Designing a nanobody against an archaeal RelE/StbE family toxin

A tyrosine sits on a helix of our target, with greasy side chains and a pair of lysines for company. The target is a type II toxin-antitoxin mRNA interferase of the RelE/StbE family, from a Candidatus Bathyarchaeota archaeon, and the binder is a 122-residue nanobody. Every structure and outcome here is computed rather than measured.

Target sequence: MWRIIITTTFKQRYKQLNGTLIERVDEATRTLTEAENPLRLGEPKKGRLRGAYGYPISRACRILYTLDWDEQTIHLLRVCAHKQVYR

Starting nanobody: QVQLVESGGGSVQPGGSLRLSCVVSGYTSSPRFVGWFRQVPGKGLEWVSGIVTLLNITYYADSVKGRFTISQDNAKNTVYLQMNSLKPEDTAMYYCAAAKKAPKKTPDYDYWGKGTQVTVSS

Co-folded model of the target and the binder:
Amino acid sequence: MWRIIITTTFKQRYKQLNGTLIERVDEATRTLTEAENPLRLGEPKKGRLRGAYGYPISRACRILYTLDWDEQTIHLLRVCAHKQVYR
Amino acid sequence: QVQLVESGGGSVQPGGSLRLSCVVSGYTSSPRFVGWFRQVPGKGLEWVSGIVTLLNITYYADSVKGRFTISQDNAKNTVYLQMNSLKPEDTAMYYCAAAKKAPKKTPDYDYWGKGTQVTVSS
Repeated sequence: MWRIIITTTFKQRYKQLNGTLIERVDEATRTLTEAENPLRLGEPKKGRLRGAYGYPISRACRILYTLDWDEQTIHLLRVCAHKQVYR
Repeated sequence: QVQLVESGGGSVQPGGSLRLSCVVSGYTSSPRFVGWFRQVPGKGLEWVSGIVTLLNITYYADSVKGRFTISQDNAKNTVYLQMNSLKPEDTAMYYCAAAKKAPKKTPDYDYWGKGTQVTVSS
């Protein structure tokens, strides 16, 4: 299983999510930790975010994450709140 | 079967400190949510603190924020509540509780410990 480390940005956004999005994020996080290769579950980012991956939560909300293979750790960098899309 | 065992309760004077422990057993993996509740006889349960174990995200009731700290040791399947600057109004039976799934609202907890008494008095 993979270990999880989160950023301050991820934590702040997580606390702002509604209950439905929190449930999806919690399930997604568990799915990522249980995967043999969590990178296969996300879409690779380009440009300035190269090396990061996006795991879809909803149409407009993703978990942005990276892997540390040596420490067997997933870094959760941020999560988009569902409300940001409807603004 | 899932079991929760609290320990670390006792009597202290105002301004004192105690550390409560909640050992969780019987899960195939760490519980998703662990919380602390307290109850004064004749009153309802009051939520005190909670932790999203996988993410290590912590929450506190306003009445304890800045004085209490929730933490965990996943290797020991243990959640702690460090209680500093204790006041007489913190006197209560303290319960830990665990939940299997993310609740759709503020948590429904599936499993409860039997409690540990905390008494703060001169």

Numbering runs sequentially along each chain, with no antibody scheme. That tyrosine is target Y14, and the nanobody's CDR2 loop meets it with V52, L55 and I57. Each mutant is built on the best design so far, which we call the template.

The first mutant combines R32Y, L54S, L55P and A102P. In CDR1, R32 forms a salt bridge with target E27. L54 touches target T29 and R30, L55 rests against target F10, Y14 and T29, and A102 in CDR3 grazes target D26. The predicted verdict is strongly destabilizing for binding. No reliable pose emerges. Losing both leucines may strip away hydrophobic contact, though no single change can be blamed.

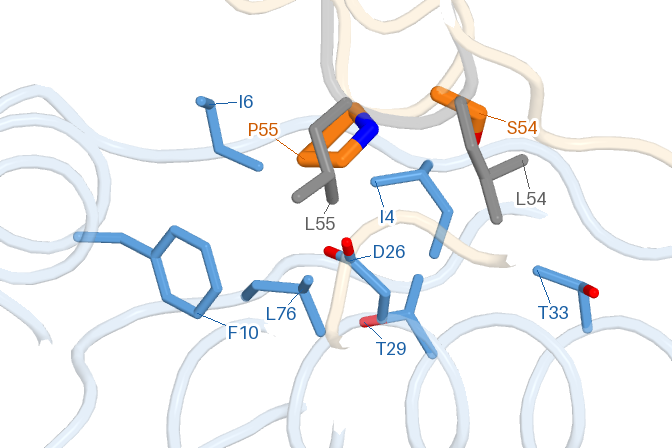
L55P and L54S laid onto the template's pose near target F10 and T29, with old side chains gray, new ones orange and target residues blue. Throughout, dashed lines are the polar contacts of just the one model drawn; the discussion ignores those that don't recur across predictions.

R32I alone replaces the arginine that pairs with target E27 and lies near the positive target R30. Calculations indicate that it is neutral toward complex formation. The isoleucine leans on target D26, and shedding a repulsion may offset the lost salt bridge.

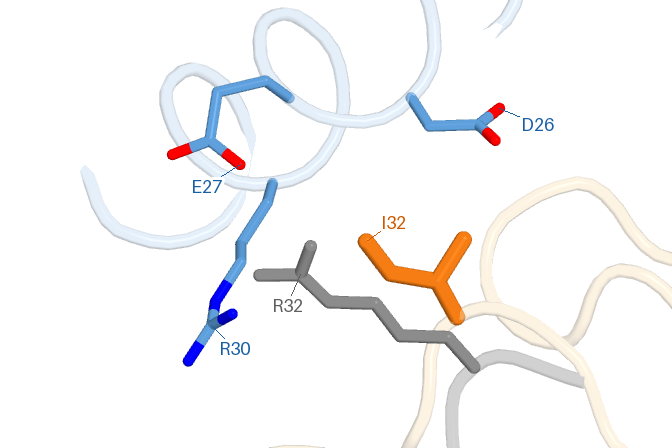
R32I with target D26, E27 and R30.

Next come L54E, I57Q, Y59D and K104H. L54 touches target T29 and R30, I57 nestles among target I6, K11, Y14 and K15, Y59 lies against target K15, and K104 brushes target G19. The predicted effect on binding is a large reduction. The nanobody cannot be placed with confidence, perhaps because polar side chains now face surfaces that suit nonpolar ones.

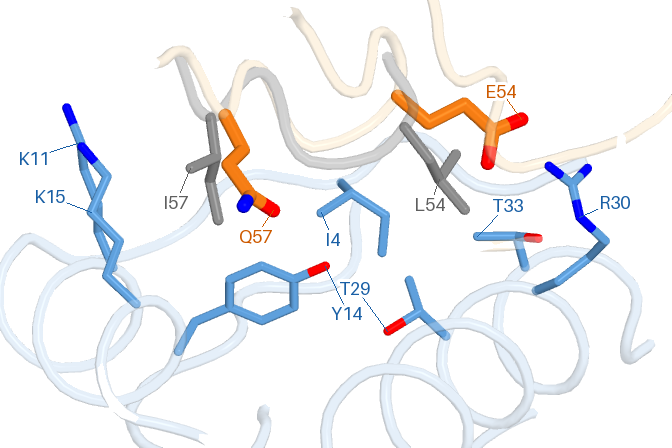
I57Q and L54E laid onto the template's pose near target Y14, K15 and T29.

K105F changes a CDR3 lysine that has no consistent contact with the target. The computed verdict is stabilizing for binding, and K105F joins the template. The phenylalanine finds no lasting partner either, so the contacts do not explain the gain.

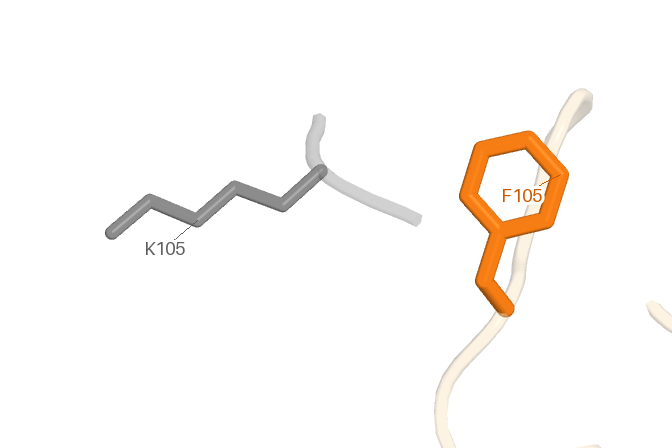
K105F, with the old binder laid onto the new pose and no target residue near enough to draw.

Another mutant carries S29D, S30G, I57V and A99D. Both serines skim target R30, I57 sits by target Y14, and A99 has no regular partner. Calculations indicate that the set strongly disfavors complex formation. There is no dependable pose to inspect, but a smaller residue at 57 or an altered CDR1 could contribute.

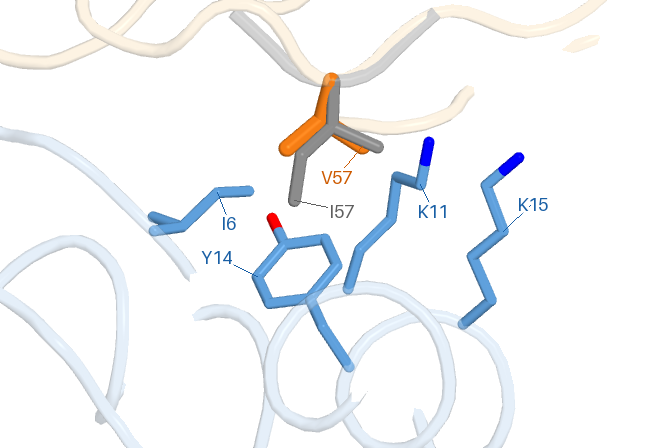
I57V laid onto the template's pose among target I6, K11, Y14 and K15.

S30E, L54Y, L55V and Y59D replace a serine near target R30, both leucines over target T29, and the tyrosine against target K15. Judged against the template, predicted binding falls sharply. No trustworthy pose results, possibly because too much of CDR2's contact surface is reshaped.

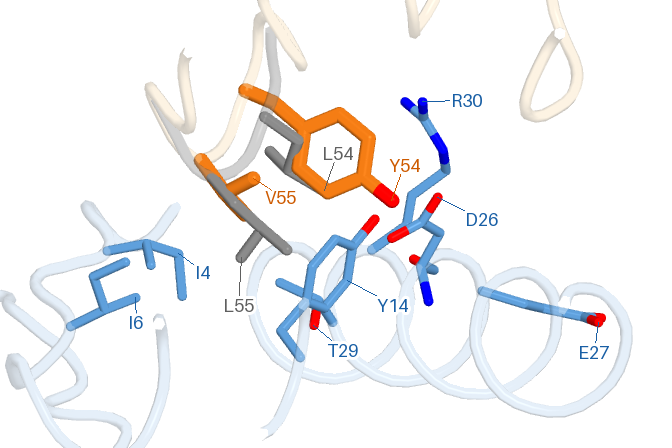
L55V and L54Y laid onto the template's pose near target Y14, T29 and R30.

L55Y enlarges the residue touching target F10, Y14 and T29. The predicted verdict is neutral, so the template keeps leucine. Tyrosine also reaches target I6, D26 and L76, and hydrogen bonds to D26 and T29, while binder L54 trades target R30 for I4 and D26. The cost of taking polar groups out of water may cancel the added contacts.

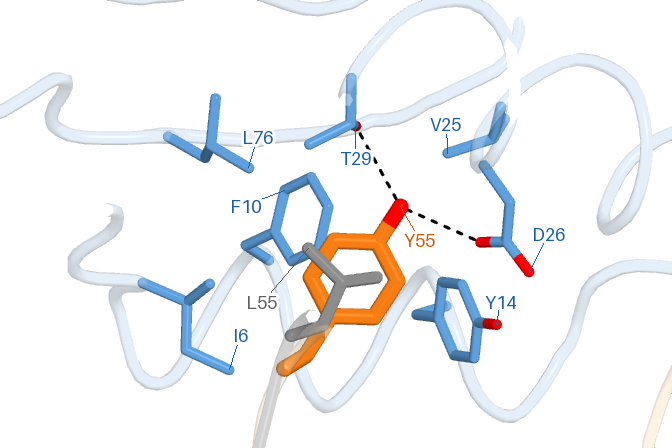
L55Y with target F10, Y14, D26, T29 and L76.

Now take S30N, R32V, V52F and Y59E. In the template, S30 and R32 lie near target R30, V52 touches target Y14, and Y59 meets target K15. Calculations indicate that this mutant heavily disfavors the complex. F52 adds contact with target I22, E59 still touches target K15, V32 only grazes the target and N30 has no steady partner. Crowding at 52 or the lost ring at 59 might be responsible.

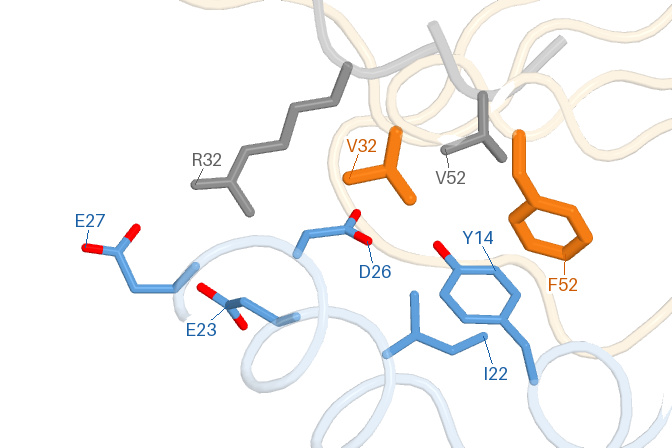
V52F and R32V with target Y14, I22 and D26.

L55I swaps the leucine against target F10, Y14 and T29 for its isomer. The modelled effect on binding is a reduction. Isoleucine keeps target Y14 but exchanges F10 and T29 for I4 and I6. A side chain that branches right beside the backbone probably fits this spot less well.

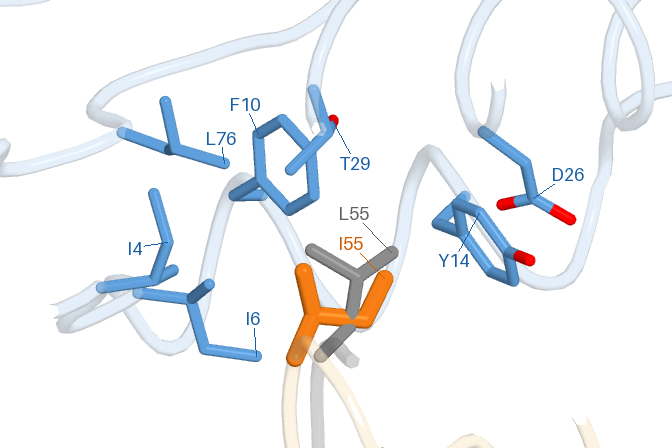
L55I with target I4, I6, F10, Y14 and T29.

T58E alters a CDR2 residue that makes a backbone hydrogen bond to target K15. The predicted verdict is stabilizing, and T58E enters the template. The hydrogen bond remains and the glutamate adds a salt bridge to target K11, the likely source of the gain.

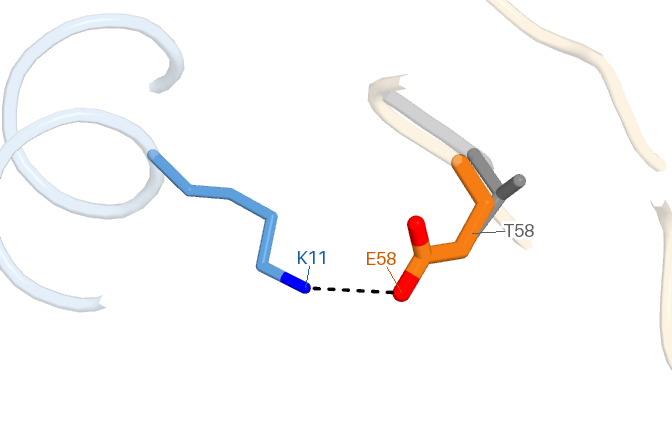
T58E with target K11.

E58A then trims that glutamate, the partner of target K11 and K15, to a methyl side chain. Calculations indicate that it disfavors complex formation. The backbone bond survives but the salt bridge goes, supporting the idea that the charge matters.

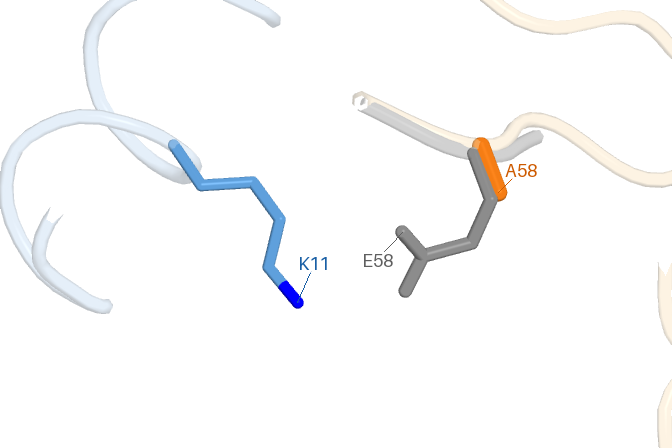
E58A with target K11.

I57E puts an acid in place of the isoleucine among target I6, K11, Y14 and K15. The expected effect on binding is a large reduction, with no convincing pose. Despite the lysines, this position seems to need a hydrophobe. A lysine has a long hydrocarbon stem, so a spot beside one need not welcome negative charge.

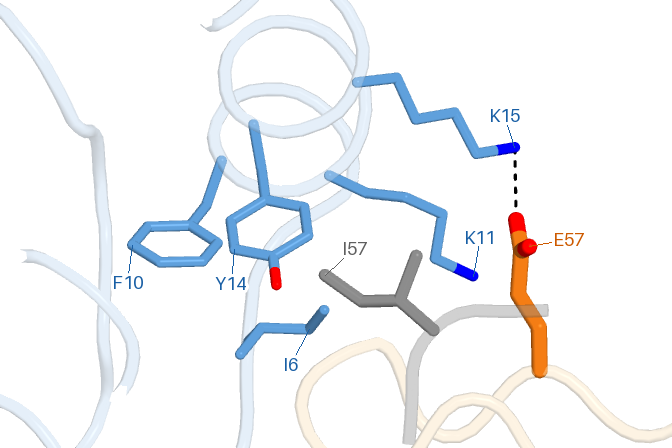
I57E with target I6, F10, K11, Y14 and K15.

S29D, R32Y, E58T and T106S arrive together. Here R32 touches target D26 and pairs with target E27, E58 pairs with target K11, and the other two have no steady contacts. The computed verdict is strongly destabilizing. The pose shifts, Y32 settles against target R30, and T58 keeps only the backbone bond. Losing both salt bridges plausibly contributes.

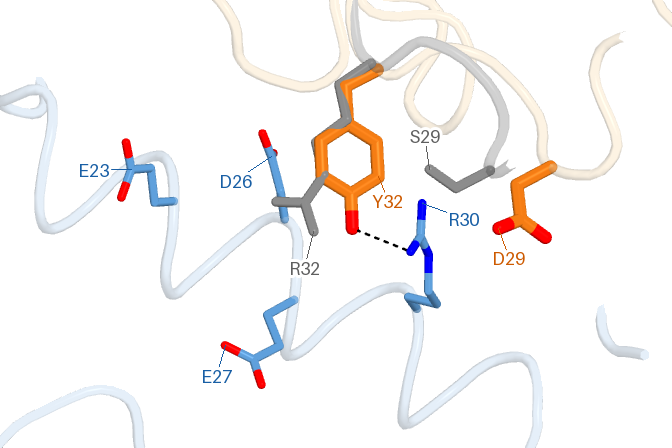
R32Y and S29D with target E23, D26, E27 and R30.

E58D shortens the acid paired with target K11. Calculations indicate that it is neutral toward complex formation, and glutamate stays. Aspartate keeps both the salt bridge and the backbone bond, suggesting that charge counts for more than length here.

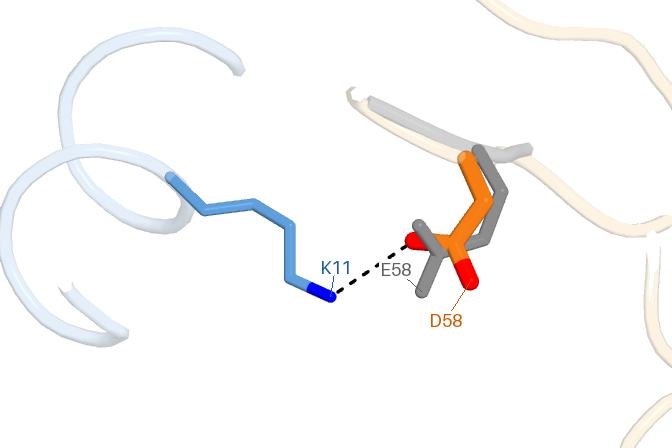
E58D with target K11.

V34I enlarges a CDR1 residue with no persistent target contact. The predicted effect on binding is neutral, and the template is unchanged. Isoleucine does not engage the target either, which may be why it matters little.

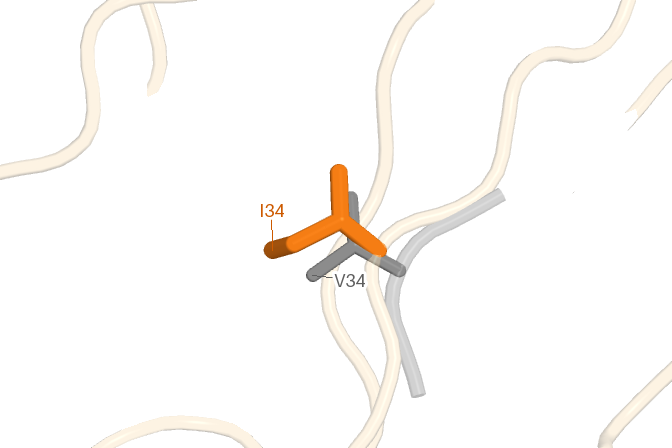
V34I, with no target residue near enough to draw.

The next mutant joins L55Y with N56G, K100N and K104R. Of the old residues, only L55 steadily touches the target, at F10, Y14 and T29. The predicted verdict is stabilizing, and all four changes enter the template. Y55 again hydrogen bonds to target D26 and T29, binder L54 gains target I4 and D26, and binder R32 gains a salt bridge to target D26. The other new residues make no regular contact. Since L55Y alone is neutral on an earlier template, a flexible glycine next door may help it settle, but nothing isolates that effect.

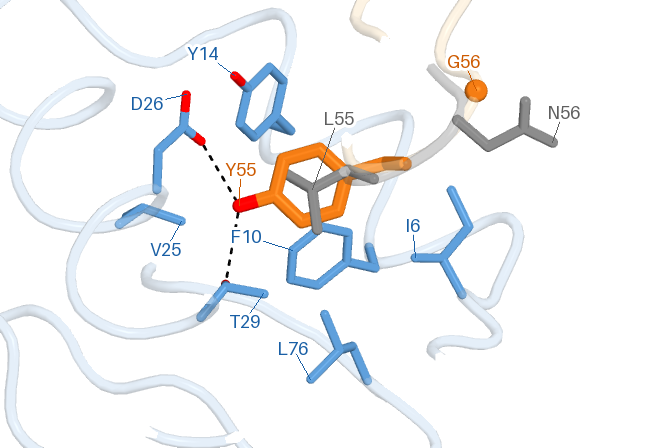
L55Y and N56G with target F10, Y14, D26 and T29.

R32S, V52I, Y55I and Y59G all alter contact residues. R32 now pairs with target E23 and D26, V52 and Y55 touch target Y14, and Y59 lies along target K15. Calculations indicate that the combination strongly disfavors the complex. No reliable pose remains, perhaps because the salt bridges and both aromatic rings go at once.

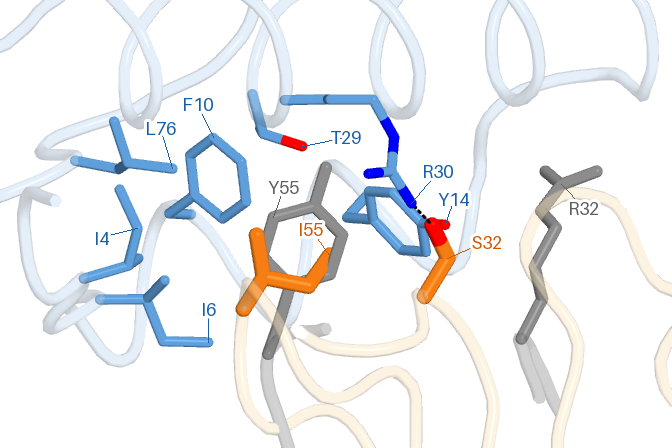
Y55I and R32S with target F10, Y14, T29 and R30.

Another combines R32Y, G56N, I57V and D110E. R32 bridges to target E23 and D26, I57 contacts target I6, F10, K11, Y14 and K15, and G56 and D110 have no steady partners. The predicted effect on binding is a large reduction. Y32 hydrogen bonds to target R30 and binder Y55 to the backbone of target V25, but V57 loses target I6 and F10, and binder L54 loses target I4 and D26. Looser packing and missing salt bridges probably outweigh the new bonds.

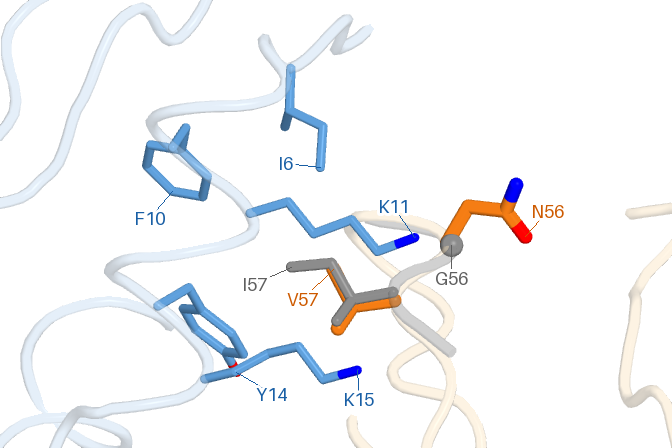
I57V and G56N with target I6, F10, Y14 and K15.

The best design overall carries L55Y, N56G, T58E, K100N, K104R and K105F. Its predicted binding is far better than the starting nanobody's, and its interface is modelled with confidence.

Final nanobody: QVQLVESGGGSVQPGGSLRLSCVVSGYTSSPRFVGWFRQVPGKGLEWVSGIVTLYGIEYYADSVKGRFTISQDNAKNTVYLQMNSLKPEDTAMYYCAAANKAPRFTPDYDYWGKGTQVTVSS

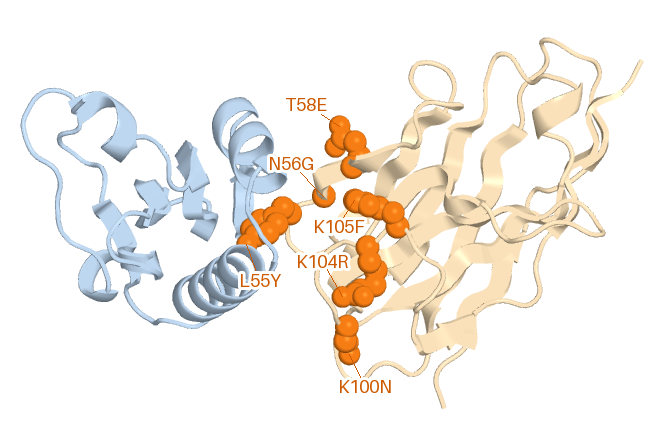
The final complex, with the target pale blue, the binder pale orange and side chains that differ from the start as orange spheres.

The predictions favor a binder whose CDR2 covers the hydrophobic patch around target I6, F10 and Y14. That means isoleucine at binder position 57 and leucine or tyrosine at 55, with tyrosine doing best alongside G56, N100 and R104. They also favor an acid of either length at 58, facing target K11.

Binder V52, L54 and Y59 complete the CDR2 surface, though none is tested alone, and binder A102 and P103 rest against target I22. Binder R32 pairs with the target's acids, but isoleucine does about as well in the starting design. Binder F105 is favored for reasons the contacts do not reveal. The things to avoid are an acid at 57, isoleucine at 55, losing the charge at 58, and replacing several contact residues at once.